Interviewer: The target is a siderophore-interacting protein C-terminal domain-containing protein: MYVIASDSTVVSRAAGRVLIAGTEANLDEVRAVVATLGDRARGQIFVEVPDAGHIDPIATPERVTVTWLTRDTRSGEMGTGLACAPGQALGRAIRAWVGEMSTGVSEIDGDDVCVWIGRDVPNDYVLV

The starting 64-residue minibinder is: SIKAIIITARRGDRVLVQRFPLGYSFSDLDRMSPEERERVLARYVRFLLRMQDDPEGWTVEVEV

Where do they meet?

Designer: The binder's first helix lies against the target helix carrying Ala96, Trp97, Glu100 and Met101, with loops touching either side. Every structure here is modeled, so each binding effect is a prediction.

Interviewer: Take binder mutations p.Arg43Lys, p.Arg50Glu and p.Asp53Arg. Arg43 hydrogen-bonds to target Glu100 and Thr103, Arg50 pairs with Glu100, and Asp53 with Arg74 and Arg92. Is this candidate predicted to be a stronger partner?

Designer: No, a far weaker one is predicted, with no reliable pose. Both charge reversals probably turn attraction into repulsion.

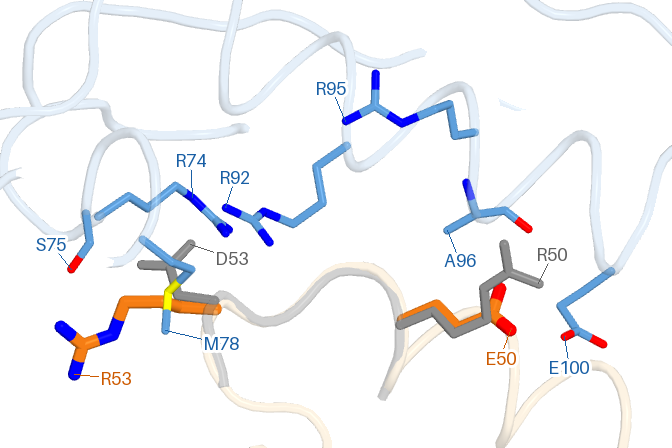
Binder p.Asp53Arg and p.Arg50Glu overlaid on the earlier pose near target Arg74, Arg92 and Glu100, with old side chains gray, new ones orange and target residues blue. Here and below, any dashes link polar atoms that lie close in one sampled model; the description keeps to bonds found in a majority of the models.

Interviewer: How would you classify p.Arg43Asn alone, replacing that same arginine?

Designer: Predicted neutral. Asparagine loses target Thr103 but keeps the Glu100 backbone bond and Val105 packing, so the charge seems dispensable. The starting design remains the parent, our best so far.

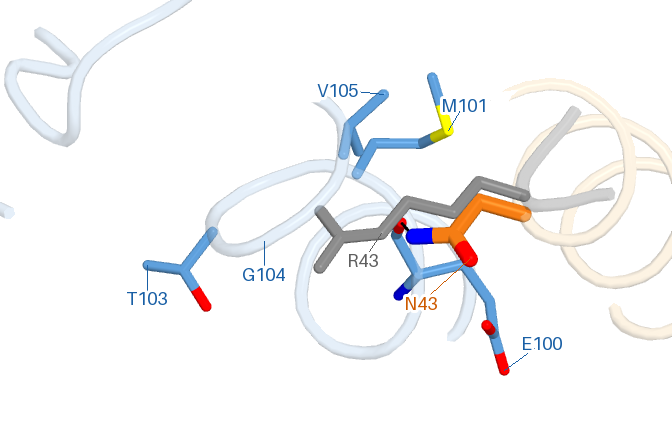
p.Arg43Asn near target Glu100, Thr103 and Val105.

Interviewer: Arg19 grazes target Thr65, Asp28 touches Ile108, and Phe47 nestles among Phe46, Trp97 and Met101. Is weaker binding predicted for p.Arg19Glu, p.Asp28Asn and p.Phe47Lys?

Designer: Yes, it is predicted to be much weaker, with no dependable placement. Burying lysine's charge in that hydrophobic patch is a likely cost.

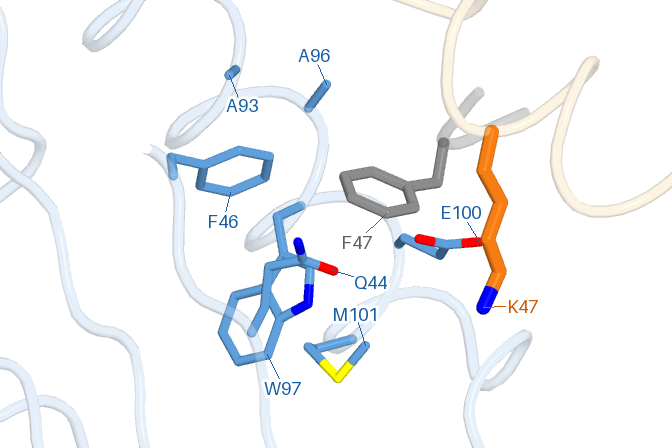
p.Phe47Lys near target Phe46, Trp97 and Met101.

Interviewer: Is predicted binding worse or better with p.Gln18Tyr, p.Arg43Ala, p.Arg46Leu and p.Asp53Lys? Gln18 brushes target Thr65 and Thr67, both arginines engage Glu100, and Asp53 pairs with Arg74 and Arg92.

Designer: Far worse in the model, which finds no clear pose. Polar contacts disappear, and lysine probably faces repulsion from the target's arginines.

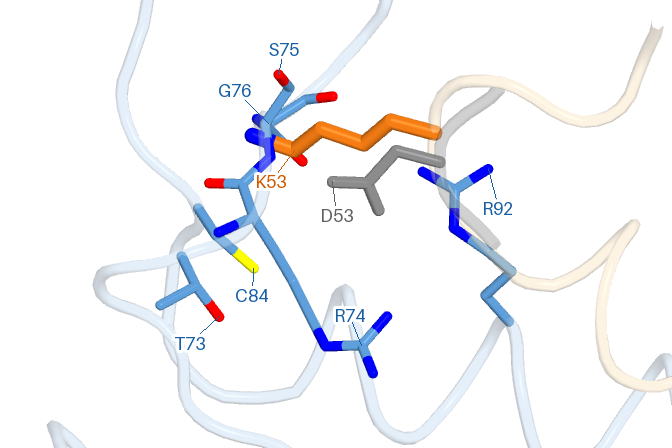
p.Asp53Lys overlaid on the parent's pose near target Arg74 and Arg92.

Interviewer: Pro21 rests on target Arg63, Phe47 fills the hydrophobic patch, and Arg50 pairs with Glu100. Are p.Pro21Ala, p.Phe47Trp and p.Arg50Gln expected to make a stronger partner?

Designer: No, a much weaker one is predicted, without a settled pose. Tryptophan may be too bulky, though the mutations can't be separated.

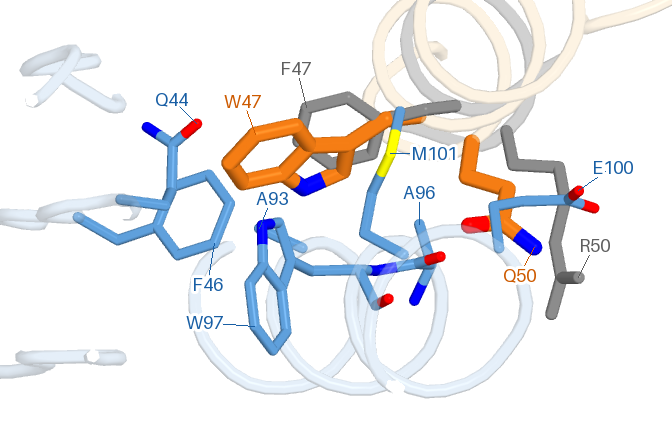
p.Phe47Trp and p.Arg50Gln overlaid on the parent's pose near target Trp97 and Glu100.

Interviewer: Tyr24 lies against target Ile108 and hydrogen-bonds to Asp109. How does p.Tyr24Asn classify?

Designer: Strongly affinity-enhancing in the prediction, and it becomes the parent. Asn24 bonds to target Thr65 and the backbones of Gly43 and Arg63. Binder Ser25 gains backbone bonds with target Arg17 and Arg42, and binder Phe26 reaches Met101. The small amide apparently lets the loop settle against the target's strand edges.

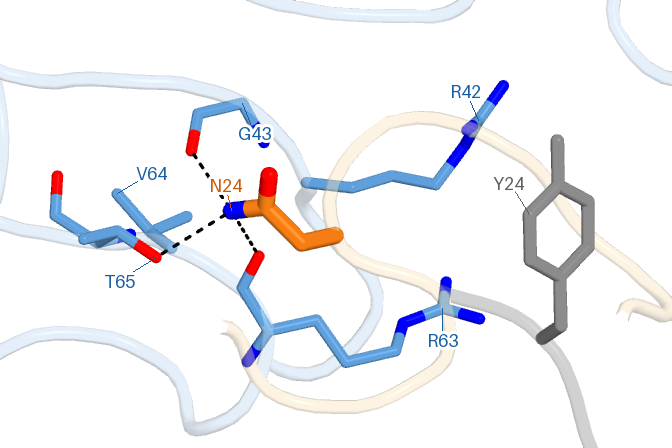
p.Tyr24Asn near target Gly43, Arg63 and Thr65, with the old binder overlaid on the new pose.

Interviewer: Is weaker binding expected from p.Asn24Asp, p.Phe26Tyr and p.Phe47Val? They replace that amide, the ring on target Met101, and the ring in the patch.

Designer: Yes, far weaker, as modeled. The pose shifts, Asp24 pairs with target Arg40 instead, Tyr26 merely grazes Ile108, and Val47 reaches only Trp97 and Glu100. Aspartate's side chain cannot donate hydrogen bonds, which may unseat the loop.

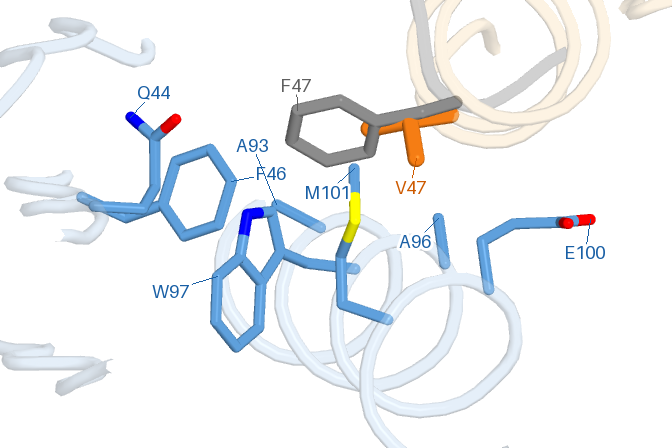
p.Phe47Val near target Phe46, Trp97 and Met101.

Interviewer: Worse or better with p.Arg14Glu, p.Ser25Ala, p.Phe26Trp and p.Arg31Ser? Neither arginine makes steady contact, Ser25 bonds through backbone, and Phe26 covers target Met101, Gly104 and Val105.

Designer: Better, as modeled, and all four carry forward. Ala25 keeps the backbone bonds, Trp26 adds one to target Thr103's backbone, and binder Met32 and Glu36 pack against Ile108. The larger ring may help, but nothing isolates it.

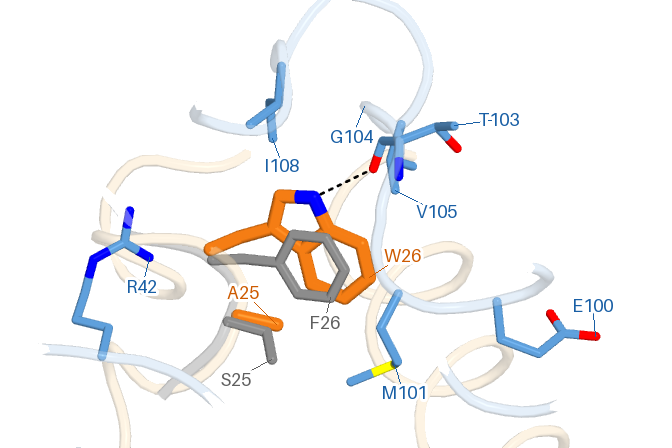
p.Phe26Trp and p.Ser25Ala near target Arg42, Met101 and Thr103.

Interviewer: Gly23 bonds to target Arg42, Arg39 to Ser106, and Arg43 to Glu100, Thr103 and Gly104. Do p.Gly23Gln, p.Arg39Ile and p.Arg43Leu give a stronger partner in the model?

Designer: No, a far weaker one is predicted, with no trustworthy pose. Hydrophobic side chains cannot replace the arginines' hydrogen bonds, and glutamine may strain the loop.

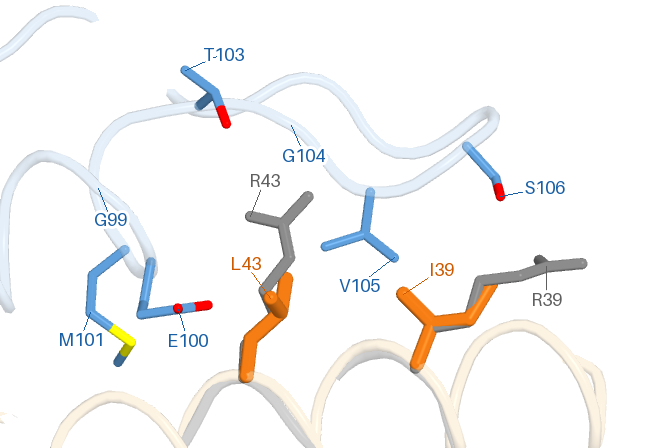
p.Arg43Leu and p.Arg39Ile overlaid on the parent's pose near target Glu100, Thr103 and Ser106.

Interviewer: Classify p.Gln18Lys, where glutamine only skims target Thr65 and Thr67.

Designer: Sharply affinity-reducing in the model, with no reliable placement. Such light contacts don't explain it.

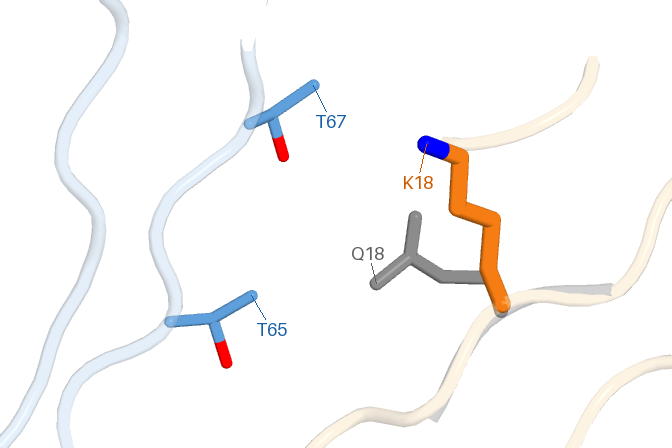
p.Gln18Lys overlaid on the parent's pose near target Thr65 and Thr67.

Interviewer: Arg50 touches target Ala96 and pairs with Glu100. Is p.Arg50Asn expected to bind less well?

Designer: No, comparable binding is predicted, so the parent stays. Asn50 keeps only Ala96. The salt bridge seems expendable, perhaps because binder Arg46 also pairs with Glu100.

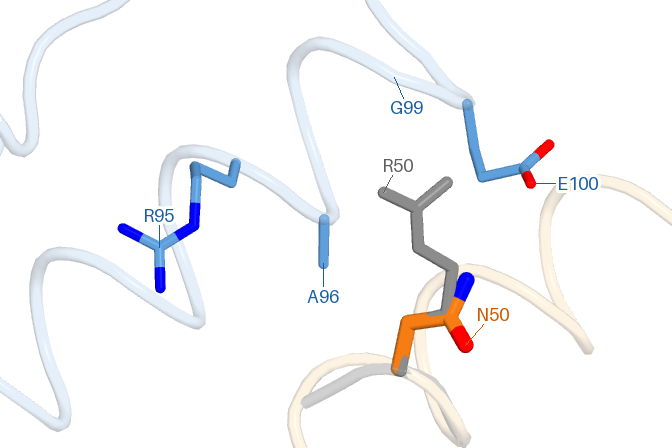
p.Arg50Asn near target Ala96 and Glu100.

Interviewer: Worse or better with p.Asn24Ser, p.Glu36Met and p.Arg46Lys? Asn24 bonds to the target's strands, Glu36 touches Ile108 near the like-charged Glu107, and Arg46 pairs with Glu100.

Designer: Much worse by prediction, and the pose is uncertain. Serine may be too short to reproduce asparagine's network.

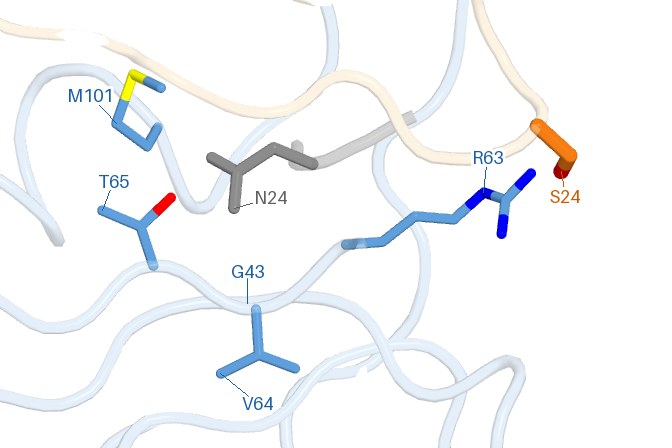
p.Asn24Ser overlaid on the parent's pose near target Gly43, Arg63 and Thr65.

Interviewer: Gln18 skims the target threonines, Leu22 brushes Arg63, and Ser27 brushes Arg42. Are p.Gln18Lys, p.Leu22Asn and p.Ser27Gly expected to make a stronger partner?

Designer: Yes, a stronger one is predicted, and it becomes the parent. Lys18 hydrogen-bonds to target Thr67, binder Pro21 reaches Thr65, and binder Arg43 pairs with Glu100, although Trp26 loses its Thr103 bond. Since lysine alone fares badly, the loop mutations seem to matter, perhaps by easing the backbone's fit.

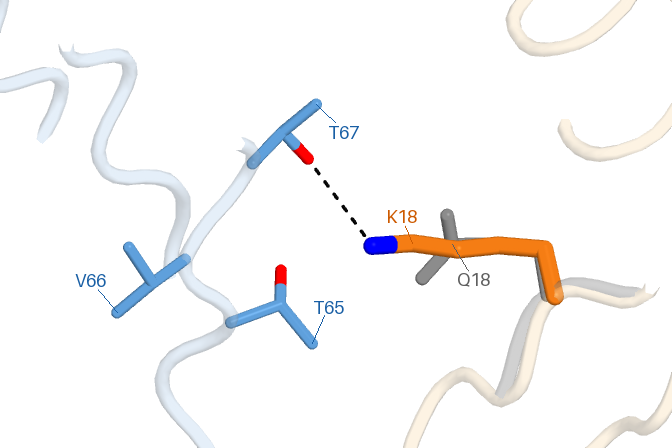
p.Gln18Lys near target Thr65, Val66 and Thr67.

Interviewer: Classify p.Phe20Tyr, p.Ala25Gln, p.Phe47Lys and p.Met51Tyr. Phe20 grazes target Gln44 and Thr65, Ala25 touches Met101, Phe47 fills the patch, and Met51 contacts Phe46 and Ala93.

Designer: Predicted strongly affinity-reducing, with no convincing pose. Lysine again puts charge in the patch, and the larger residues may crowd it.

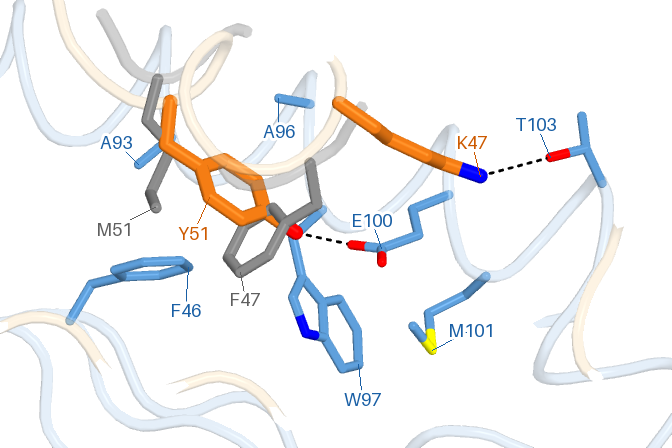
p.Phe47Lys and p.Met51Tyr near target Phe46, Ala93 and Trp97.

Interviewer: Glu36 sits near target Glu107, Val40 grazes Ile108, and Arg46 pairs with Glu100. Is weaker binding predicted with p.Glu36Gln, p.Val40Ile and p.Arg46Ile?

Designer: Yes, far weaker, as computed. Gln36 and Ile40 gain packing on target Ile108, but Ile46 cannot form the salt bridge, and binder Pro21 and Gly23 lose their contacts. Added packing apparently cannot offset those losses.

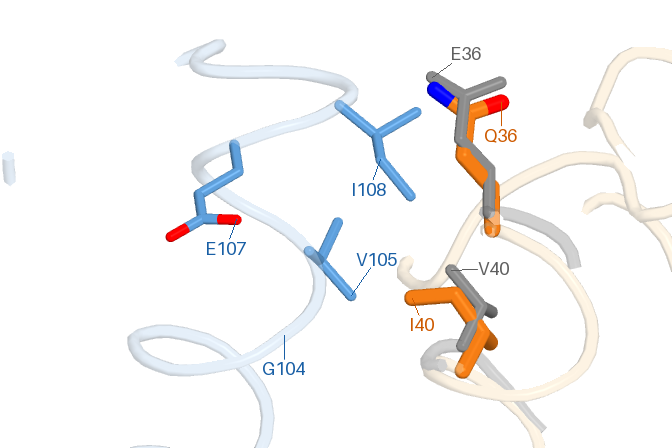
p.Val40Ile and p.Glu36Gln near target Val105, Glu107 and Ile108.

Interviewer: Worse or better with p.Lys18Asn, p.Glu36Ala and p.Met51Ile? Lys18 bonds to target Thr67, Glu36 neighbors Glu107, and Met51 touches Phe46 and Ala93.

Designer: Far worse, as computed. Ala36 touches target Glu107, but Asn18 loses Thr67 and Ile51 loses Phe46, plausibly through shorter reach. Binder Gly23 and Asn24 also lose backbone bonds.

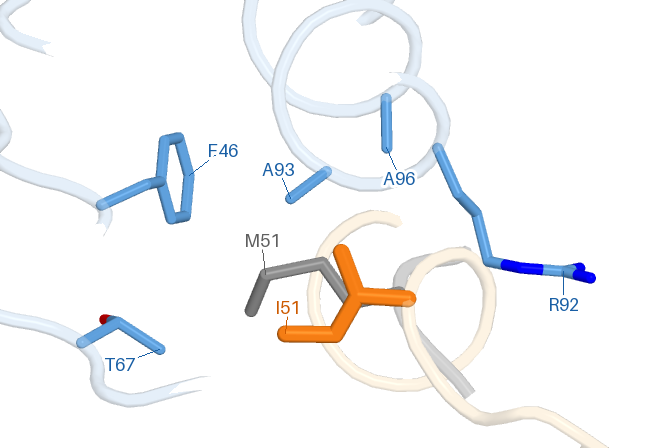
p.Met51Ile near target Phe46 and Ala93.

Interviewer: Gly23 and Ala25 make backbone bonds to target Arg42, Glu36 neighbors Glu107, and Arg43 holds Glu100 and Thr103. Do p.Gly23Asp, p.Ala25Ile, p.Glu36Asp and p.Arg43Ile give a stronger partner in the model?

Designer: No, a much weaker one is predicted. Asp23 gains salt bridges with target Arg42 and Arg63, and Ile25 packs on Trp97, but both lose their backbone bonds. Ile43 keeps only packing. Those hydrogen bonds seem worth more than the gains.

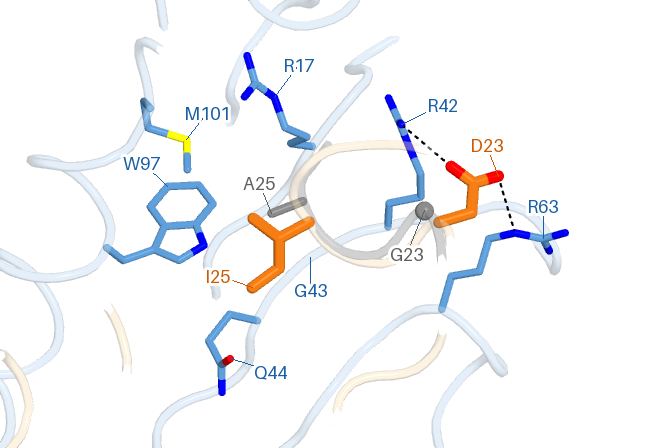
p.Ala25Ile and p.Gly23Asp near target Arg42, Arg63 and Trp97.

Interviewer: Classify p.Met32Trp, p.Phe47Asn, p.Arg50Glu and p.Met51Ile. Met32 touches target Ile108, Phe47 and Met51 share Phe46, and Arg50 pairs with Glu100.

Designer: Strongly affinity-reducing by prediction, with no firm pose. Asparagine probably underfills the patch, while glutamate faces a like charge.

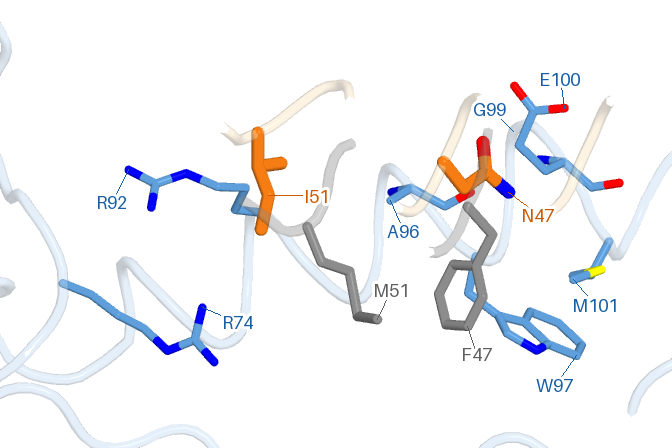
p.Phe47Asn and p.Met51Ile overlaid on the parent's pose near target Ala96, Trp97 and Met101.

Interviewer: Asn24 bonds to target Gly43, Arg63 and Thr65, while Ala25 and Trp26 bond to Arg42 and touch Met101. Are p.Asn24Tyr, p.Ala25Pro and p.Trp26Phe expected to bind less well?

Designer: Yes, far weaker binding is predicted. Pro25 touches target Arg63 and Phe26 packs near Gln44, but the loop's hydrogen bonds vanish. Tyrosine's bulk and proline's missing backbone NH are plausible causes.

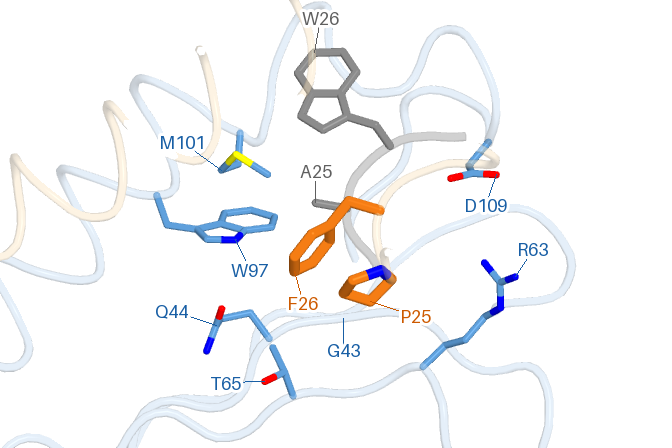
p.Trp26Phe and p.Ala25Pro near target Gln44, Arg63 and Met101.

Interviewer: Which design is best overall?

Designer: The parent carrying p.Arg14Glu, p.Gln18Lys, p.Leu22Asn, p.Tyr24Asn, p.Ser25Ala, p.Phe26Trp, p.Ser27Gly and p.Arg31Ser. It has a confidently modeled interface and far better predicted binding than the start: SIKAIIITARRGDEVLVKRFPNGNAWGDLDSMSPEERERVLARYVRFLLRMQDDPEGWTVEVEV

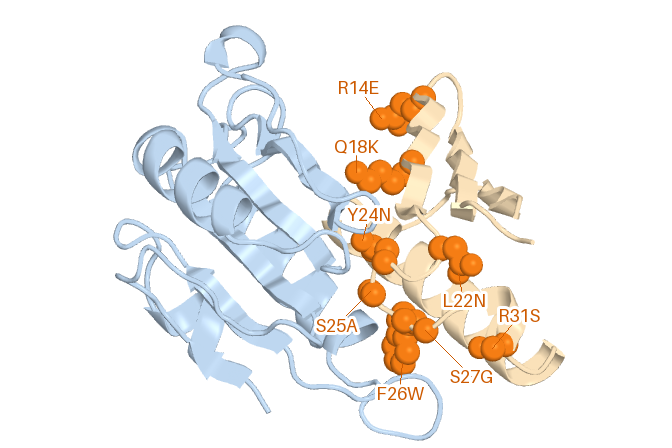
The final complex, with the target pale blue, the binder pale orange and changed side chains as orange spheres.

Interviewer: What does this target want from a binder?

Designer: The predictions favor a loop that hydrogen-bonds along the target's Arg42, Gly43, Arg63 and Thr65. Binder Asn24 has the clearest support, flanked by glycine at 23, a small residue at 25 and an aromatic at 26 against target Met101. Lys18 reaches target Thr67, but is favored only alongside the changes at 22 and 27.

On the binder's helix, they favor Phe47 and Met51 over the target's hydrophobic patch, with Arg46 facing Glu100. Just beyond, Asp53 suits target Arg92. Binder positions 43 and 50 each tolerate asparagine in place of arginine.

They disfavor charge or altered size at 47, charge reversal at 50 or 53, hydrophobic residues at 43 or 46, and trading the loop's hydrogen bonds for bulk. Those warnings come from combined mutations, so individual blame remains an inference.